Fitting a nanobody to bacterial RimP

How do you cover a greasy surface that has acids scattered through it? That is the problem posed by this site on a bacterial protein containing the N-terminal domain of ribosome maturation factor RimP. Its isoleucines, leucines and phenylalanines favor burial, while the carboxylates beside them need water or a polar partner.

The target sequence: MRINFKQKELIDELINTLIKKFPEVEFIDITESPEDSESLWINVTAPNDEDKEIELRAFASDKTTDILTDYGYHILVMPTRMRIPNCLLFGE

The starting nanobody: EVQLVESGGGLVQPGGSLTLSCAASGFTGIIIRDAWYRQAPGKKRELVAGIFRGGRTAYMDSVKGRFTISRDNAKNSVYLQMNSLRAEDTAVYYCARLEPSYDEGRPVEHWGQGTLVTVSS

In silico complex, binder last:
Amino acid sequence: MRINFKQKELIDELINTLIKKFPEVEFIDITESPEDSESLWINVTAPNDEDKEIELRAFASDKTTDILTDYGYHILVMPTRMRIPNCLLFGE
Amino acid sequence: EVQLVESGGGLVQPGGSLTLSCAASGFTGIIIRDAWYRQAPGKKRELVAGIFRGGRTAYMDSVKGRFTISRDNAKNSVYLQMNSLRAEDTAVYYCARLEPSYDEGRPVEHWGQGTLVTVSS
């Protein structure tokens, strides 16, 4: 996937804002949507609490909608309830 | 140019302590996590400890309770506090930083040159 400088800035700010508001959240990686290479998935760990996960999804949706409206970039935040994958630990 | 420089290695007696430091420079990208790896002679390299962007840490079982990884973002540095050192901890210790790949879809790992820790009586 290719990410231009402005997308990189917006994604970096989005990740920082998410972690600040939800300190239990970890950034995992960035992947392309399997269905649309123009759409990016920001993969994060989910909060342990289901109410906090709902709050995270709503907060992230507001931020990514602003990015879509203001810049035309389709970005989704994708929480998961998995342990941190070995590829993150081993650099794969 | 990105660079990771380890320091703090040396000779220490069993039961002793050392602090390893890793100074990062030239990185402008998104960071996934920093880690310490080690490799003893004749053995495969192994992950010792990791610290993720959000601050969550992970440790190999044999170092839990003895080693602590930490990060100082203002100094762009990563540390490994090693306590209760054992002969089995003797190895070259490497600092590593993981970033997303923007071209190939796999994370890209950057490595330092290593610092030698010898635990011997």

Residues are numbered sequentially along each chain, without an antibody scheme. Every structure and outcome here is a computer prediction, and none is a measurement. Each step applies one or more swaps to the running best, initially the starting nanobody.

What does I32L+G54R+R56K do? In the binder's CDR1, I32 rests against target F27 and L88. In CDR2, the G54 backbone hydrogen-bonds to target E26, while R56 touches E26 and bonds to the backbone of target E24. Predicted binding is sharply reduced. No reliable pose emerges, and this step cannot separate the three swaps.

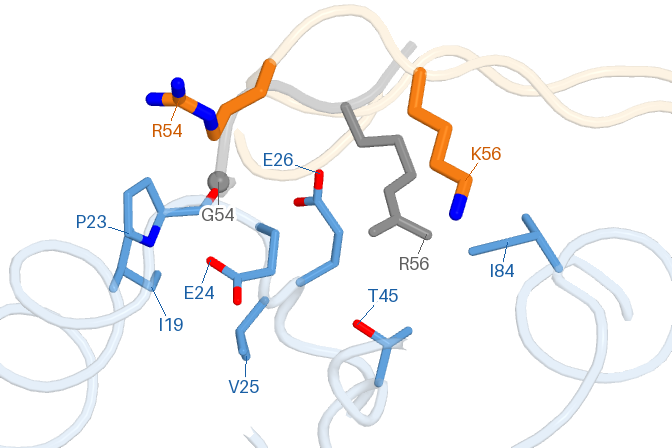
R56K and G54R near target E24 and E26, with old side chains gray, new ones orange and target residues blue. Dashes in these pictures mark polar contacts in a single prediction; the text follows the consensus of the predictions, so the two can differ.

What about G54R alone, at the glycine that bonds to target E26? It is computed to be strongly unfavorable. The nanobody has no dependable placement, perhaps because arginine needs more room than this turn offers.

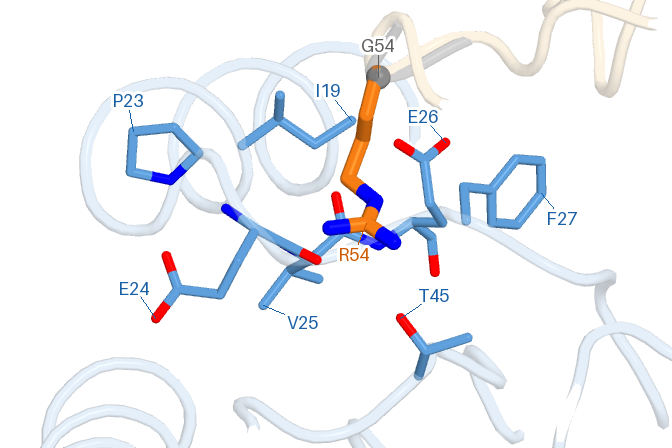
G54R laid onto the earlier pose, near target I19 and E26.

How does I32W fare, enlarging the side chain that meets target F27 and L88? Predicted binding falls steeply. The pose is uncertain, but a plausible reading is that the rigid indole is too large for this spot.

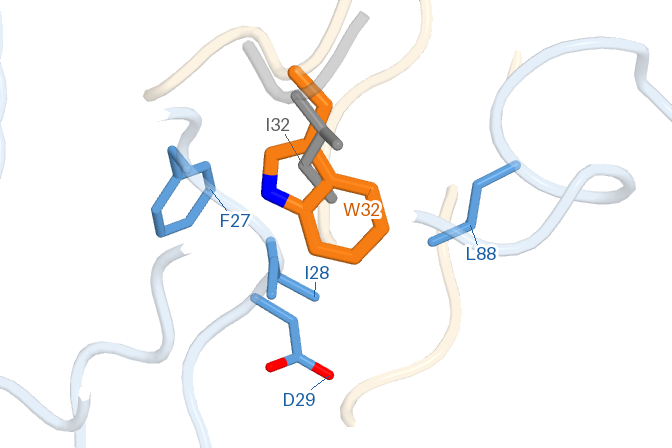
I32W beside target F27 and L88.

And G54F, which puts an uncharged ring on the glycine next to target E26? This is computed to be highly unfavorable, with no settled pose. Since arginine and phenylalanine fare alike, bulk seems a likelier cause than charge.

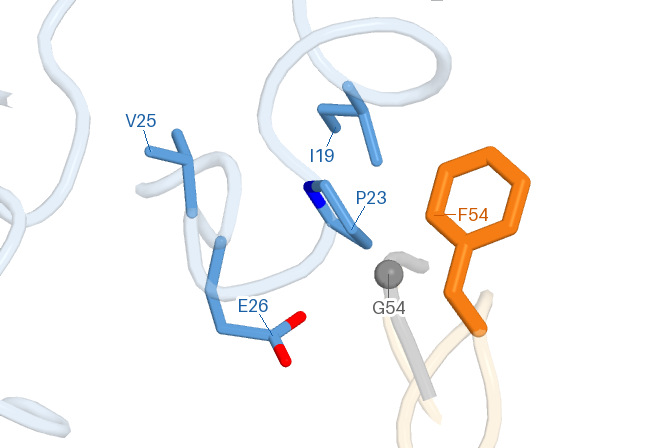
G54F near target I19, P23 and E26.

What follows from R53S+G54Y+P100A? Binder R53 forms a salt bridge with target D12, hydrogen-bonds to N16 and lies against I15 and F27. G54 bonds to target E26, and P100 in CDR3 touches target I30. Predicted binding is greatly reduced, leaving no trustworthy pose. Losing the arginine's contacts or crowding position 54 could each explain it.

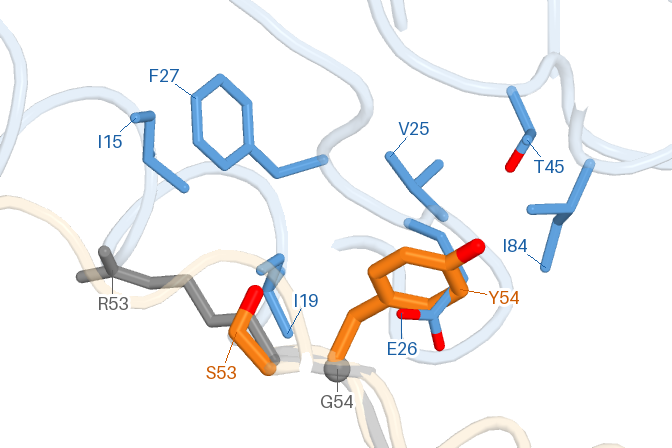
R53S and G54Y laid onto the earlier pose, near target I15, E26 and F27.

Where does G29D+I30Y+P100N lead? Binder G29 grazes target K8, binder I30 nestles among target K8, I11, F27 and I30, and P100 also meets target I30. The combination is computed to be unfavorable. No clear pose results, and the added polarity may suit this oily patch poorly.

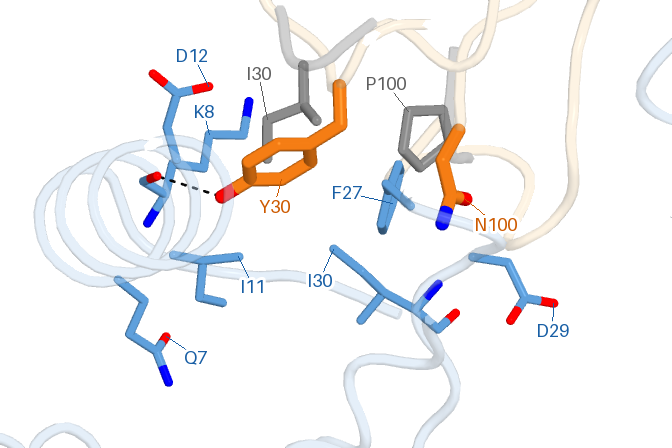
I30Y and P100N near target K8, I11, F27 and I30.

What happens with L98E, which replaces a CDR3 leucine lying against target L88? Predicted binding is greatly improved, and L98E is carried forward in the running best. The glutamate has no stable target contact of its own. Elsewhere, binder M60 now meets target F90, and binder Y102 makes a backbone-to-backbone hydrogen bond with target E32. The swap may let the loop settle differently, though direct contacts do not explain the gain.

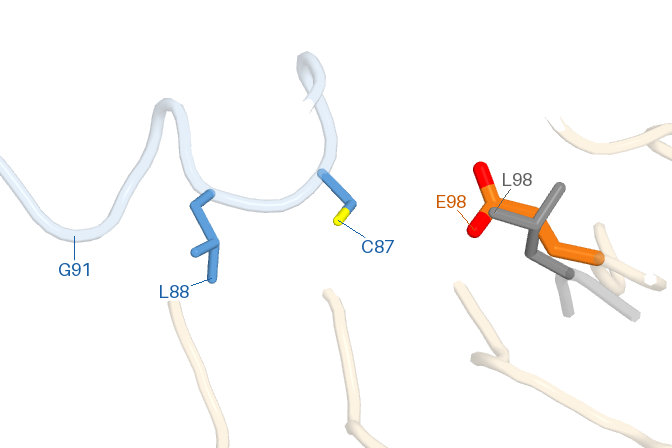
L98E near target C87, L88 and G91.

How does T28E+R53N+R106G compare? Binder T28 brushes target R2 and K8, and R106 has no lasting target contact. R53 bonds to target D12 and N16 while lying along I15, I19 and F27. Predicted binding drops far below the running best, with no reliable pose. Asparagine lacks arginine's reach and charge, a likely cause, although the other swaps may contribute.

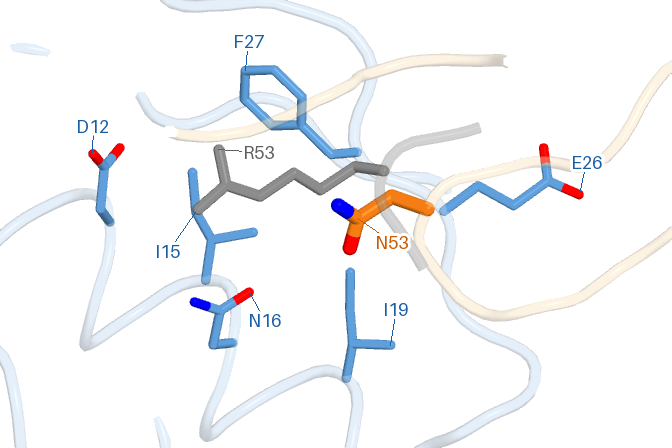
R53N near target D12, I15 and N16.

What is the effect of G29Y+I30E+R33Y? Binder G29 skims target K8, binder I30 sits among target I3, K8, I11, D12, F27 and I30, and R33 bonds to the backbone of target C87. The set is computed to be very unfavorable, and the pose is unresolved. One suspect is the glutamate, placed among hydrophobic groups and near the target's acidic D12.

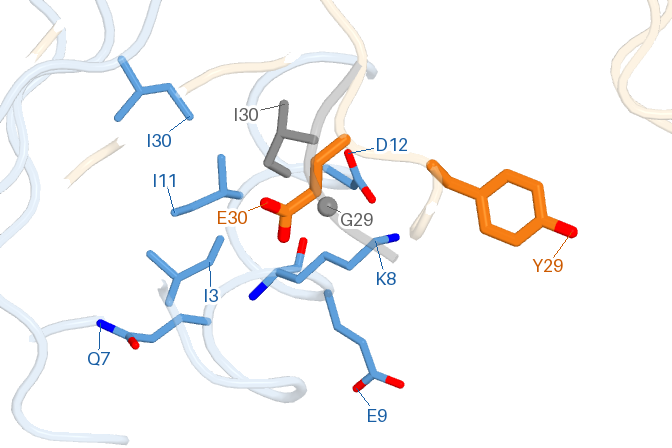
I30E and G29Y laid onto the earlier pose, near target K8, I11 and D12.

What does Y102N change? This binder tyrosine covers target I3 and I30, and its backbone pairs with that of target E32. Predicted binding is much reduced. The nanobody takes a different pose in which N102 has no consistent target contact, suggesting that the large ring helps anchor CDR3.

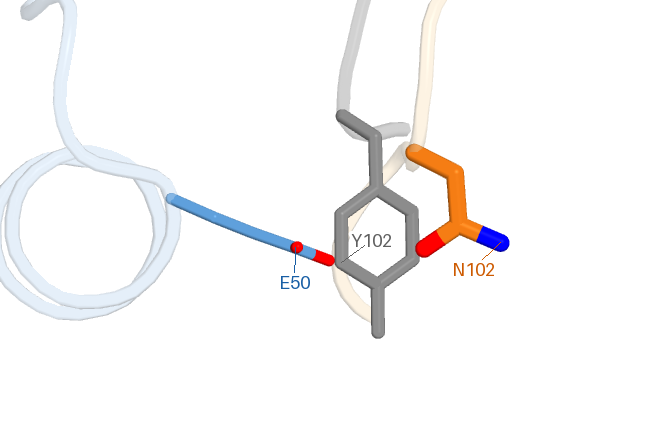
Y102N near target E50, with the old binder laid onto the new pose.

How about R53Q+Y59N+D103N? Binder R53 holds target D12 and N16, Y59 lightly touches target F90, and D103 sits near the like charge of target E32. The result is computed to be strongly unfavorable, without a dependable pose. Any relief of repulsion may be outweighed by losing the salt bridge, though neither effect is isolated.

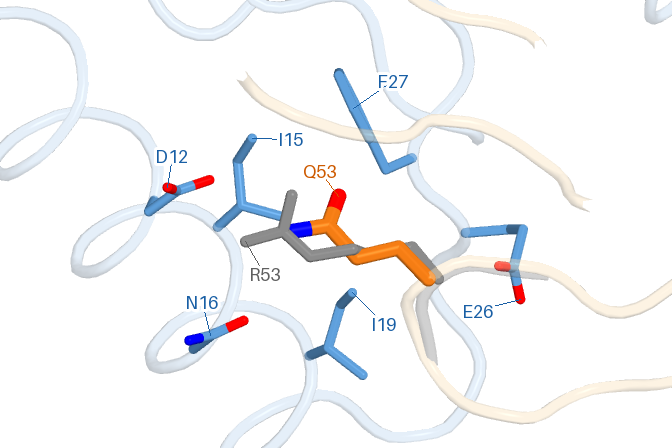
R53Q laid onto the earlier pose, near target D12, N16 and I19.

What comes of I31F+R33I+F52H? Binder I31 grazes target F27, R33 bonds to the target's C87 backbone, and F52 lies against target E26, C87 and L88. Predicted binding is heavily reduced. F31 still only grazes F27, I33 meets target L88 and L89, and H52 keeps E26 and L88. The pose shifts, however, and binder L47 and M60 both lose target F90, which may account for some of the cost.

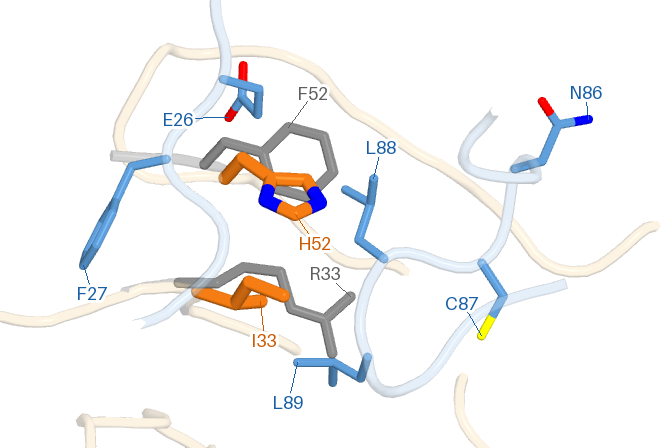
F52H and R33I near target E26, L88 and L89.

Does S101E matter, at a binder serine with no persistent target contact? It is computed to be highly unfavorable, and the placement becomes uncertain. Lost contacts cannot explain this, but repulsion from nearby target D29 might.

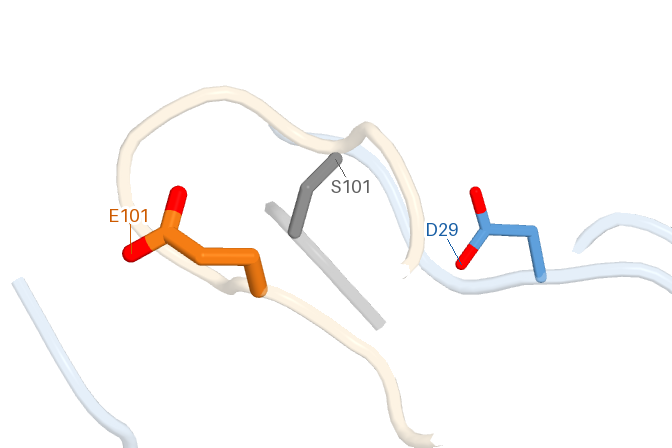
S101E laid onto the earlier pose, near target D29.

What does P107L do to a binder proline that just reaches target D29? Predicted binding falls sharply, with no settled pose. So slight a contact explains little, and the proline may matter more for shaping CDR3.

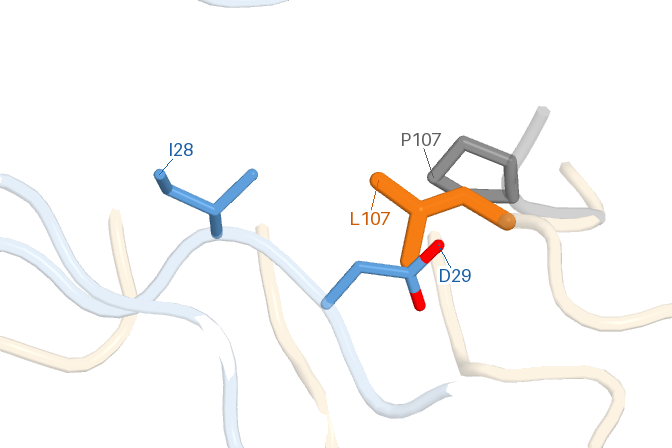
P107L laid onto the earlier pose, near target I28 and D29.

And R33S, which shortens the binder side chain bonded to the target's C87 backbone? Predicted binding is essentially unchanged, so the running best keeps R33. The serine only brushes target L88, while binder I32 picks up target I28. The arginine's hydrogen bond appears dispensable, or else the new contact offsets its loss.

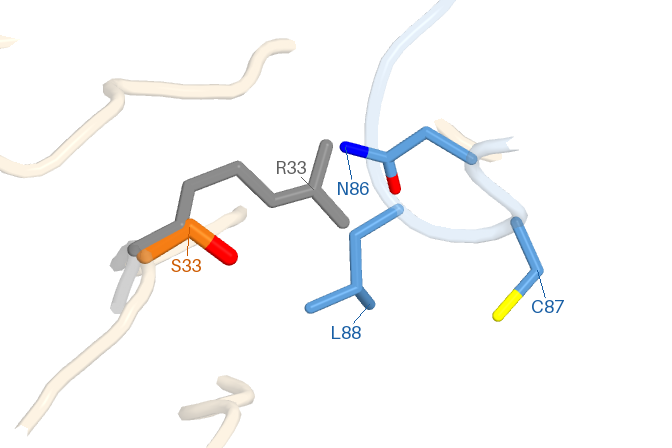
R33S near target N86, C87 and L88.

What happens with G54S+P100F+Y102W? In the running best, binder G54 only skims target I19 and E26, P100 touches target I30, and Y102 covers target I3 and I30 while pairing with the E32 backbone. Predicted binding is improved, and all three swaps are kept.

Binder S54 hydrogen-bonds to target E26 through both backbone and side chain. F100 spreads over target M1, F27, D29 and I30. W102 pairs with the backbone of target M1 and contacts M1, I3, K8, I11 and I30. Meanwhile, binder I30 trades target K8, I11 and D12 for I15. The rings probably cover the hydrophobic patch more fully, and serine may fit where bulkier residues do not, but no single swap can take the credit.

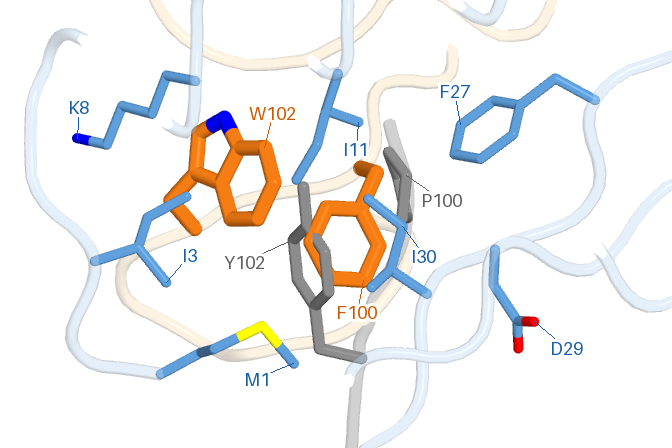
Y102W and P100F near target M1, I3, F27 and I30, with the old binder laid onto the new pose.

The best design overall carries G54S+L98E+P100F+Y102W, with a confidently modelled interface and predicted binding far better than at the start. Its sequence: EVQLVESGGGLVQPGGSLTLSCAASGFTGIIIRDAWYRQAPGKKRELVAGIFRSGRTAYMDSVKGRFTISRDNAKNSVYLQMNSLRAEDTAVYYCAREEFSWDEGRPVEHWGQGTLVTVSS

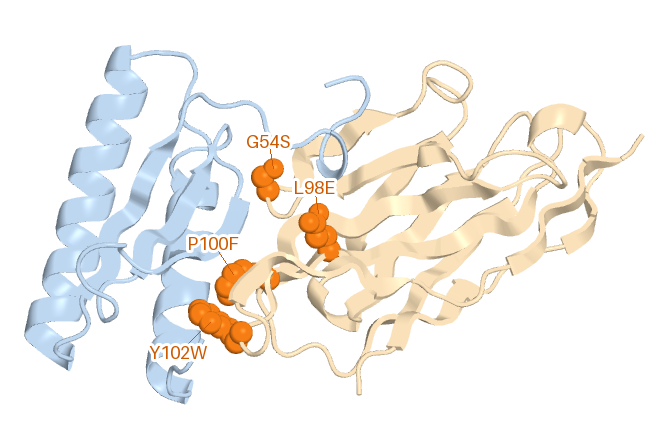
The final complex, with the target pale blue, the binder pale orange and side chains that differ from the start as orange spheres.

For this target, the predictions favor large aromatics at binder positions 100 and 102, over the patch formed by target M1, I3, I11, F27 and I30. Binder isoleucines 30 and 32 adjoin target F27, while F52, L47 and A58 cover the target's L88 to F90 stretch. The target's acids get polar partners from CDR2: R53 for D12, and S54 and R56 for E26. Every design lacking R53 fares much worse, although each carries other swaps too.

The predictions also prefer glutamate to leucine at binder position 98, apparently for indirect reasons, and accept either arginine or serine at 33. They argue against bulk at 54, tryptophan at 32, a small polar residue such as asparagine at 102, glutamate at 101, and leucine in place of the proline at 107.